Client: My target is a bacterial KilA-N DNA-binding domain-containing protein: MNELLNEEQVLQLIHKIRNQKVMLDSDLAEMYGVETKRLNEQVKRSIDRFPEDFMFQLTTEEWGNLKSQIATSSWGGRRTLPYVFTEQGVAMLSSVLNSPKAIQVNISIIRIFVKIREWTLNYSELQDKIQALQDAESNQNQHINHIYQMIEELLKPTLGERNQIGFKK

The starting design is a 75-residue minibinder: MEEESEEEREERREILEEIEDYLVELLEELKERGEGDPSKIVKAIEIFLRAVDILGIDDDDTVELYIEFLERIFR

Predicted structure:
Amino acid sequence: MNELLNEEQVLQLIHKIRNQKVMLDSDLAEMYGVETKRLNEQVKRSIDRFPEDFMFQLTTEEWGNLKSQIATSSWGGRRTLPYVFTEQGVAMLSSVLNSPKAIQVNISIIRIFVKIREWTLNYSELQDKIQALQDAESNQNQHINHIYQMIEELLKPTLGERNQIGFKK
Amino acid sequence: MEEESEEEREERREILEEIEDYLVELLEELKERGEGDPSKIVKAIEIFLRAVDILGIDDDDTVELYIEFLERIFR
């Protein structure tokens, strides 16, 4: 049952805390098929990869509020407050997962976060994009934008353009 | 045509490999300049997985290719 992810089950495990979409360490660990303690130990070994906008520990108040929203009955209880991972944190968890199955689950979760972000862009992004980013900061990620352009051009239905070296003529 | 031939499938994998090489090179250059912070790595991961999705790579192949990509960027 819990070995096969479906989108709706994952969506129910995404919470909004500090105005960010996050998932609990225990829910991620369960989906990966590892113990929460083991997951957190792996993360601590690579803590440089998880700045505060990737992962943070809940406060007592935040945890209390979250527990009231979910039907949680933790037999044995947690001794420490849980960690949560943002979309960026979940993507970085790829670097500490050890099995192809856990990686496959992780890819699925990353894709769901991306879908949620695309939904958000559809509603509010048009206002921001119509504003048009006219300042110099709009081109700071030019390498990333170039890669997206290359990818989009690869989707053209003309395979003959690929007789040359590279992605473009 | 029938969704994809073996030749089309292999061509798409070659395109992904070129994108992967570019991403790895970019991340190495950023790291050498002291600009290899985690947000850059996550952006590269998202680009890789987006490319896999756009190119229509099979789910089983995706996992294997992604593991190989991660090994290159994290050693």
């Amino acid at each position: 049952m819990n070995e096969l992810l479906n989108e709706e089950q994952v969506l129910q495990l995404i919470h909004k805390i500090r105005n960010q979409k996050v998932m609990l360490d225990s829910d991620l660990a369960e989906m990966y098929g590892v113990e929460t303690k083991r997951l957190n130990e792996q993360v601590k070994r690579s803590i440089d990869r998880f700045p505060e906008d990737f992962m943070f520990q809940l406060t007592t108040e935040e945890w209390g509020n979250l527990k009231s929203q979910i039907a949680t009955s933790s037999w044995g209880g947690r001794r420490t407050l849980p960690y949560v991972f943002t979309e960026q944190g979940v993507a970085m968890l790829s670097s500490v997962l050890n099995s192809p199955k856990a990686i496959q689950v992780n890819i699925s979760i990353i894709r769901i976060f991306v879908k949620i972000r695309e939904w958000t862009l559809n509603y509010s992004e048009l206002q921001d994009k119509i504003q048009a980013l006219q300042d110099a900061e709009s081109n700071q990620n030019q390498h990333i934008n170039h890669i997206y352009q290359m990818i989009e051009e690869l989707l053209k239905p003309t395979l003959g353009e690929r007789n040359q070296i590279g992605f473009k003529k | 045509m029938e969704e994809e031939s073996e030749e089309e499938r292999e061509e798409r994998r070659e395109i992904l490999e070129e994108i992967e090489d570019y991403l790895v090179e970019l991340l190495e250059e950023l790291k050498e300049r002291g600009e290899g912070d985690p947000s850059k790595i996550v952006k590269a991961i998202e680009i890789f997985l987006r490319a896999v999705d756009i190119l229509g790579i099979d789910d089983d192949d995706t996992v294997e290719l992604y593991i190989e990509f991660l090994e290159r960027i994290f050693r």

How does it sit?

Consultant: All structures and binding changes here are computed from predicted interfaces, not measured. The binder's second helix lays P38, I41, V42, I45 and L49 across a largely hydrophobic target surface including F54, A91, M92, I107 and I110. Its third helix sets V63, Y66, I67, L70 and F74 around target S94, S95, P100 and I103. Binder I19 and I47 meet target I147 and I151, respectively.

Client: The first round is S39R/R50A/D53E. The original residues only graze target F54, E118 and R111, respectively. Good idea or bad idea for binding?

Consultant: Good idea: predicted affinity rises sharply, and this becomes the baseline. R39 packs against target P51 and F54 and forms a salt bridge with target D53, while A50 and E53 make only glancing contacts. The charge pair plausibly helps, but the three substitutions share the credit.

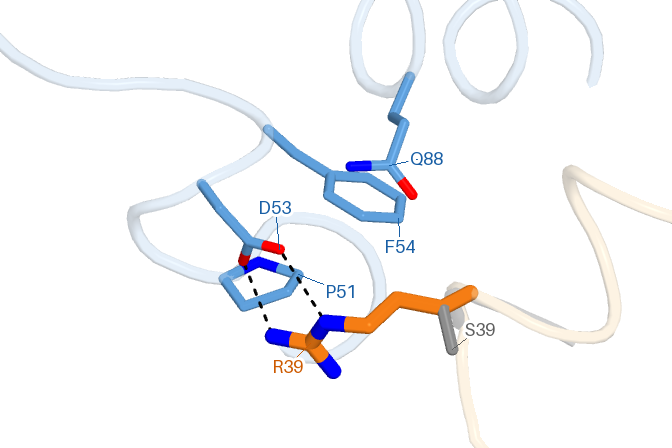
S39R beside target P51, D53 and F54, with the old side chain gray, the new one orange and target residues blue. Dashes in these pictures mark polar contacts in a single prediction; the text counts only contacts that most of the models share.

Client: L49 rests against target I107 and I110. Does L49V help or hurt?

Consultant: It hurts predicted binding, so L49 stays. In a shifted pose, valine meets target I110 and R111 but loses I107. Leucine's longer reach probably suits this hydrophobic patch better.

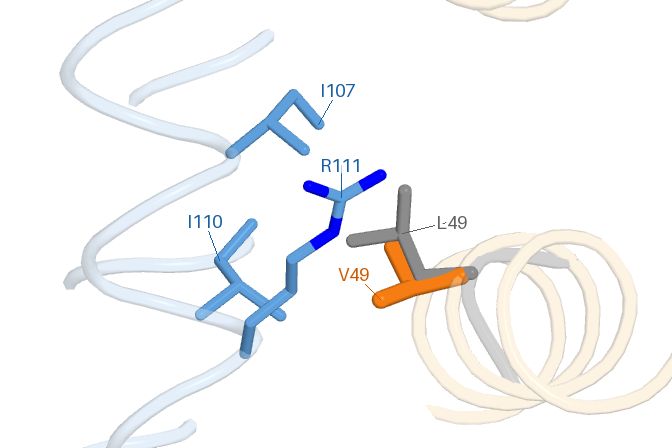
L49V beside target I107, I110 and R111.

Client: Which way does L30F/R33G/F74Q shift affinity? L30 and R33 have no lasting target contacts; F74 lies against target R49, M92 and S95.

Consultant: Steeply downward, by prediction, so none is kept. F30 reaches target T158, G33 stays out of contact, and Q74 keeps only target S95. Lost aromatic packing or a helix-loosening glycine could be responsible.

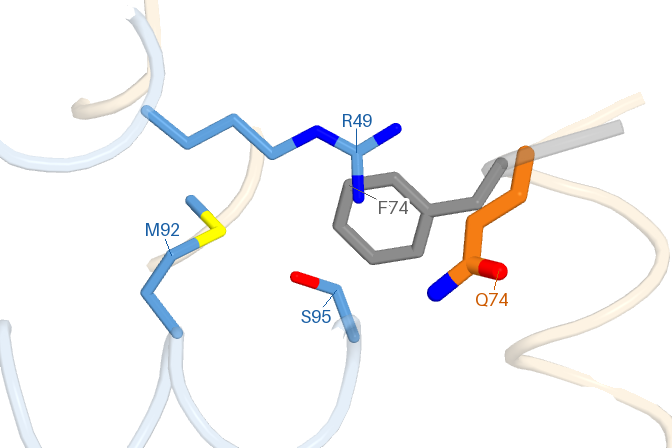
F74Q beside target R49, M92 and S95.

Client: V24, in the first helix, has no regular target partner. My colleague asks whether V24A binds more poorly or more strongly than the baseline.

Consultant: Far more poorly in the model, which finds no reliable placement for it. Contacts don't explain this; valine may support the binder's own fold.

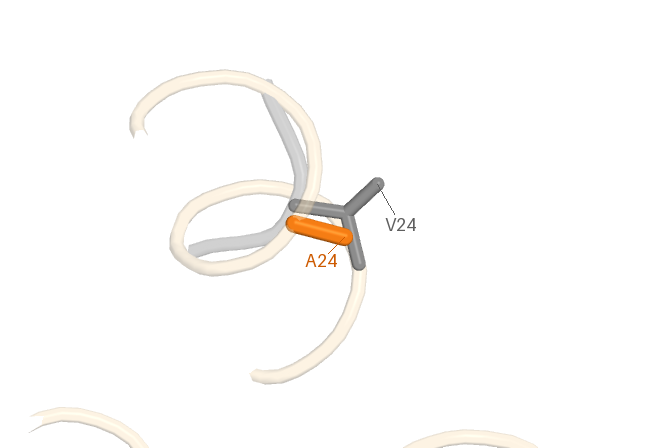
V24A overlaid on the baseline pose, with no target residue near enough to draw.

Client: L70 touches target S94. Does L70R retain less affinity than the baseline, or more?

Consultant: Much less is predicted. Arginine hydrogen-bonds to the backbone of target S94 and L97, but the pose moves, and binder Y22 and L26 lose their packing with target I151 and L155. The new bonds apparently cannot repay the cost of fitting a long, charged side chain here.

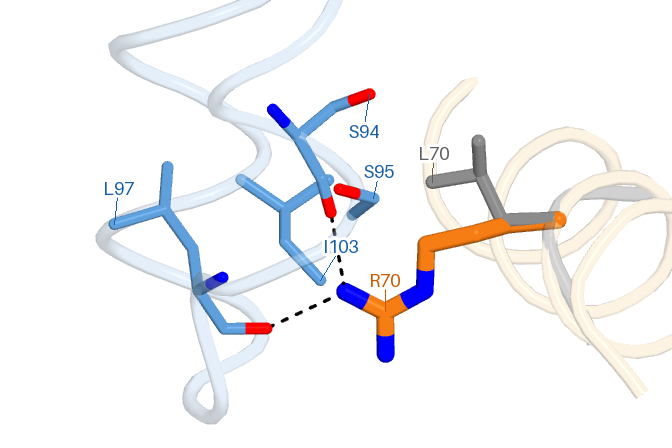
L70R beside target S94, S95, L97 and I103.

Client: I15, in the first helix, leans on target Q140 and I144. Is I15R a good idea or a bad one?

Consultant: A bad one: modelled binding drops heavily, with no dependable pose. A charge probably fits poorly where isoleucine supplies nonpolar packing.

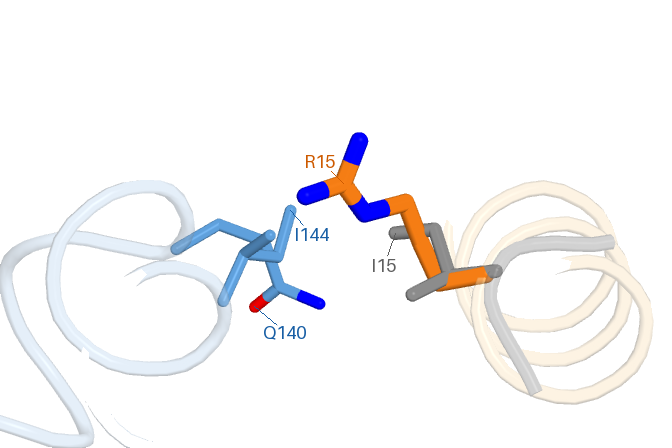
I15R overlaid on the baseline pose near target Q140 and I144.

Client: E29, on the same helix, makes no consistent target contact. Does E29F help or hurt?

Consultant: It hurts badly in the prediction, and the placement becomes uncertain. Contacts offer no explanation, though trading a charge for a greasy ring may disturb the binder itself.

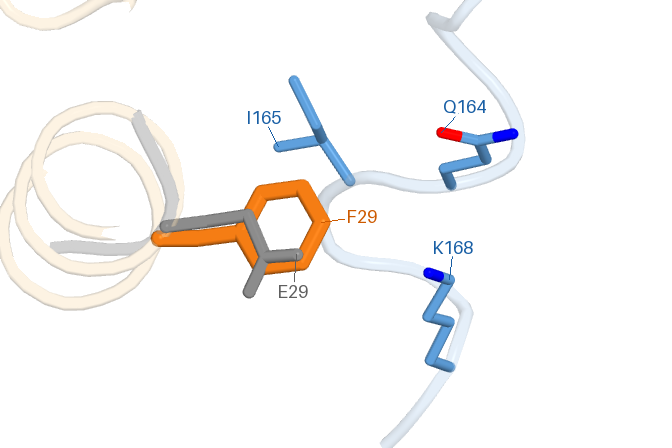
E29F overlaid on the baseline pose near target Q164, I165 and K168.

Client: D59, in the third helix, brushes target R111. Predict the direction for D59E.

Consultant: Neither direction; expected affinity is about the same, so D59 stays. The pose shifts and glutamate skims target Q104. Keeping the charge at a marginal contact probably changes little.

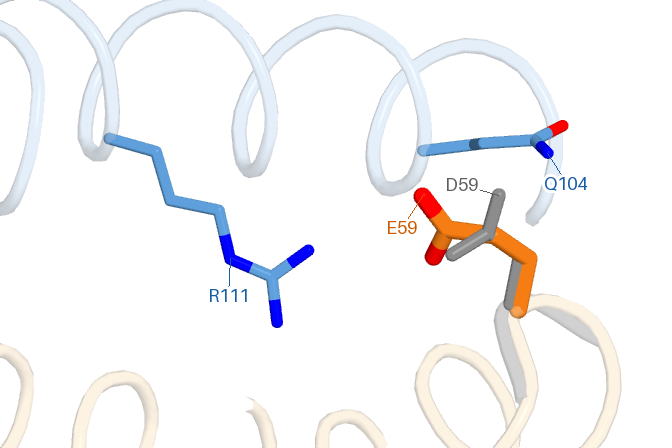
D59E beside target Q104 and R111.

Client: R39 pairs with target D53 and lies against P51 and F54. My colleague would value your opinion: is R39F weaker or stronger?

Consultant: Weaker, as computed. The pose shifts, the salt bridge disappears, and phenylalanine only grazes target F54. This suggests the site rewards a positive charge more than bulk.

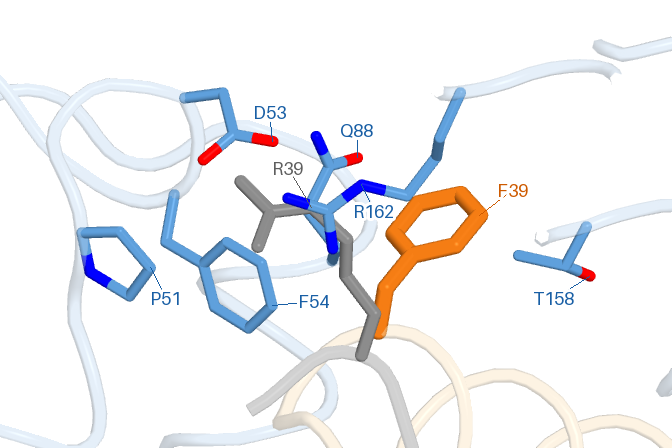
R39F beside target P51, D53 and F54.

Client: V52, in the second helix, just reaches target R111. Does V52S retain less affinity, or more?

Consultant: It is predicted to hold more, and becomes the baseline. Serine still only skims target R111, but the binder resettles. Its E18 gains a backbone hydrogen bond with target Y148, Y22 hydrogen-bonds to target E152, and I15 trades target I144 for L133. Binder P38 and R39 lose target R49 and P51, respectively. The benefit seems indirect, arising from the new pose.

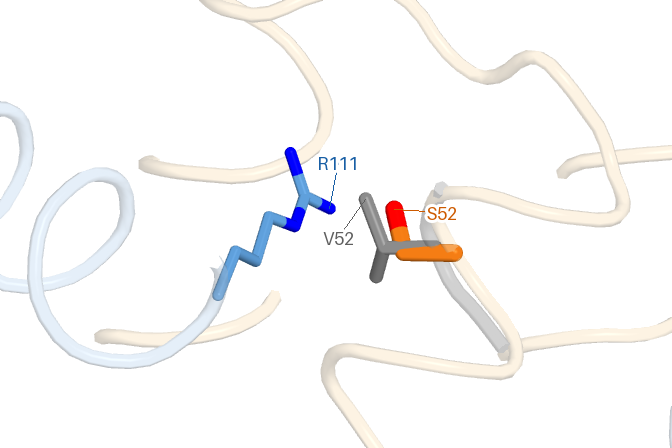
V52S beside target R111.

Client: On this baseline, L70 still touches target S94. Good idea or bad idea to try L70R here?

Consultant: Bad idea; predicted binding drops. Arginine again bonds to the backbone of target S94 and L97, while binder E18 loses its bond to target Y148 and I45 leaves target A91. Losses on both baselines suggest leucine fits better.

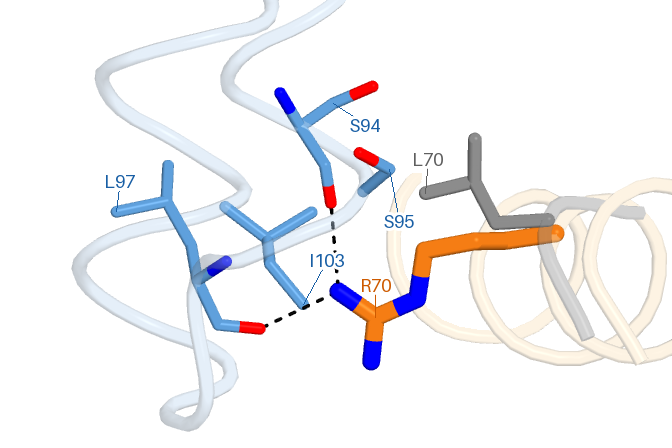
L70R in the S52 design, beside target S94, S95, L97 and I103.

Client: E46, in the second helix, contacts target V114 and forms a salt bridge with R117, but sits near the target's like-charged E87. Does E46I help or hurt?

Consultant: Neither, by prediction, so E46 stays. Isoleucine packs against target W119 instead. New packing and relief from repulsion may offset the lost salt bridge.

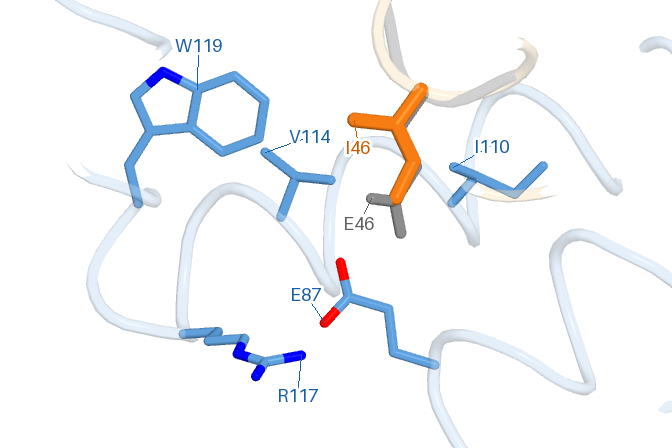
E46I beside target E87, V114, R117 and W119.

Client: Which way does K40I/E53D/Y66F move affinity? K40 packs against target L155 and hydrogen-bonds to the backbone of L155 and K156. E53 rests on target R111. Y66 nestles against target S94, I103 and I107, hydrogen-bonding to S94.

Consultant: Downward in the model, so the baseline stands. I40 meets target T158 without lysine's hydrogen bonds, D53 keeps target R111, and F66 keeps the ring's packing but loses the hydroxyl's bond. Backbone bonds with target Y148 and Q134 also go. Lost hydrogen bonding is a plausible cause, though no single substitution can be blamed.

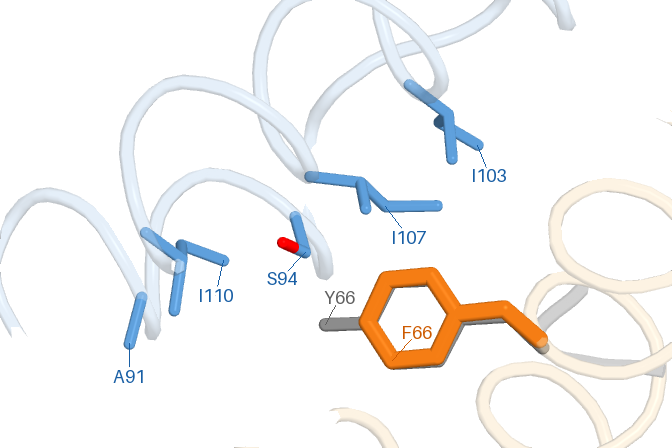
Y66F beside target S94, I103 and I107.

Client: L55, in the second helix, lies against target I130 and Q134, with a backbone hydrogen bond to the latter. My colleague wonders how L55R compares with the baseline.

Consultant: It is predicted to bind far more poorly, with no convincing pose. The nonpolar surface of target I130 probably suits leucine much better than a charged group.

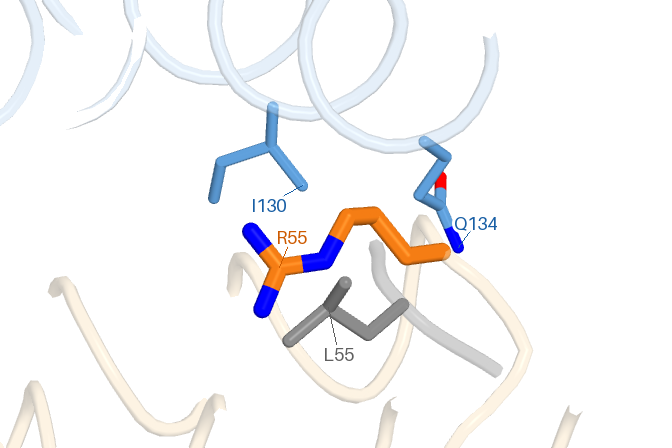
L55R overlaid on the baseline pose near target I130 and Q134.

Client: Back to Y66, with its bond to target S94 and its ring against I103 and I107. Does Y66I retain less affinity, or more?

Consultant: Far less is expected, and no trustworthy placement emerges. Hydrophobicity alone seems insufficient: isoleucine lacks tyrosine's reach, flat face and hydroxyl.

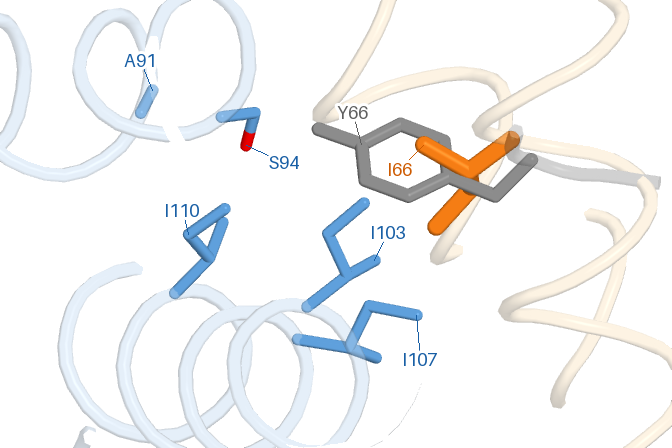
Y66I overlaid on the baseline pose near target S94, I103 and I107.

Client: And Y66T, replacing that same tyrosine: good idea or bad?

Consultant: Bad; computed binding falls steeply. Threonine touches only target I107, and the binder's E18 bond to target Y148 and I45 contact with target A91 vanish. A hydroxyl on so short a side chain apparently cannot stand in for tyrosine.

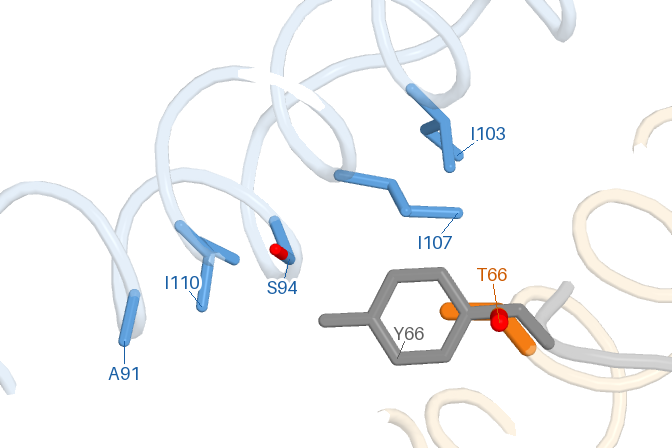
Y66T beside target S94, I103 and I107.

Client: E35, in a binder loop, glances off target P157. Does E35A help or hurt?

Consultant: Neither; predicted binding holds steady, and E35 stays. Alanine has no persistent target contact, and there is probably little to lose here.

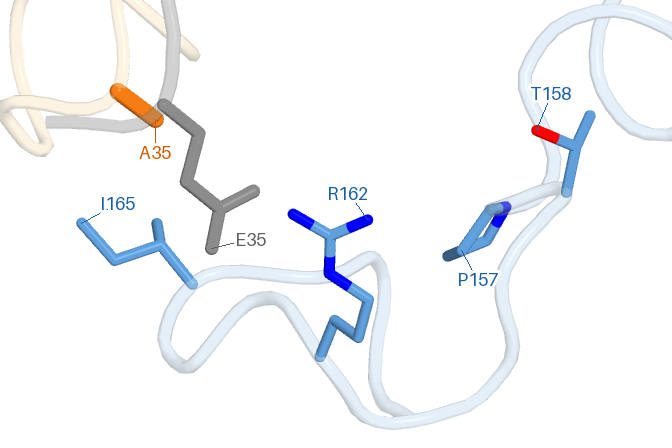
E35A near target P157, T158 and R162.

Client: Predict the direction for L26W/L49D/F74K. L26 meets target E152 and L155. L49 covers target I107 and I110, with a backbone hydrogen bond to R111. F74 sits against target R49, M92 and S95.

Consultant: Sharply downward in predicted affinity, without a credible pose. Two hydrophobic contacts become charged and a third grows bulkier. Any of these could disrupt packing, and their effects cannot be separated.

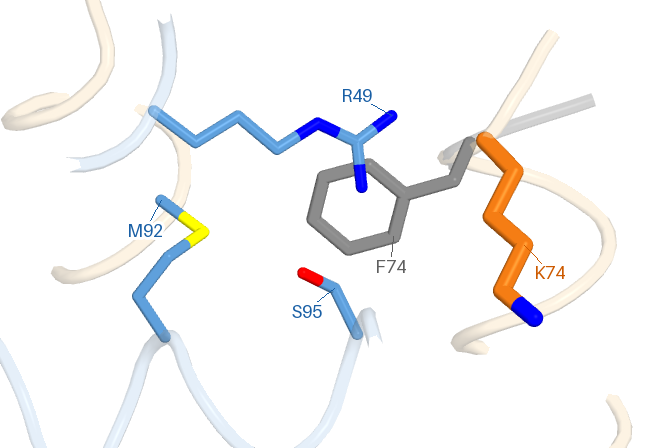
F74K beside target R49, M92 and S95.

Client: Which design comes out best overall?

Consultant: The one carrying S39R/R50A/V52S/D53E, with a confidently modelled interface and far better predicted binding than the start: MEEESEEEREERREILEEIEDYLVELLEELKERGEGDPRKIVKAIEIFLAASEILGIDDDDTVELYIEFLERIFR

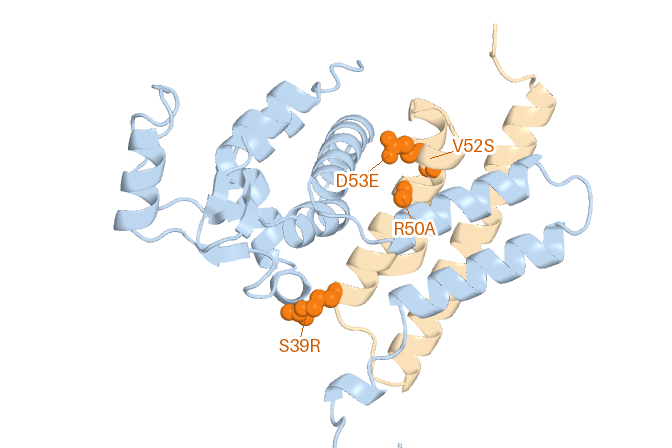
The final complex, with the target pale blue, the binder pale orange and the side chains of S39R/R50A/V52S/D53E as orange spheres.

Client: So what does this target want from a binder?

Consultant: The predictions favor broad hydrophobic packing with a few well-placed polar groups. In the second helix, that means leucine at 49 against target I107 and I110, leucine at 55 against target I130, and arginine at 39 opposite target D53. Serine is preferred to valine at 52, apparently through the overall pose. In the third helix, they favor tyrosine at 66 and leucine at 70 around target S94, and in the first, nonpolar I15.

Binder F74 and K40 also look worth keeping, though that evidence comes from combined substitutions. Positions 35, 46 and 59 tolerate the replacements tried.

The predictions argue against putting arginine into the hydrophobic contacts at 15, 55 and 70, and against shortening the side chains at 49 and 66. They also favor keeping binder V24 and E29: a residue without a target contact is not necessarily free to change.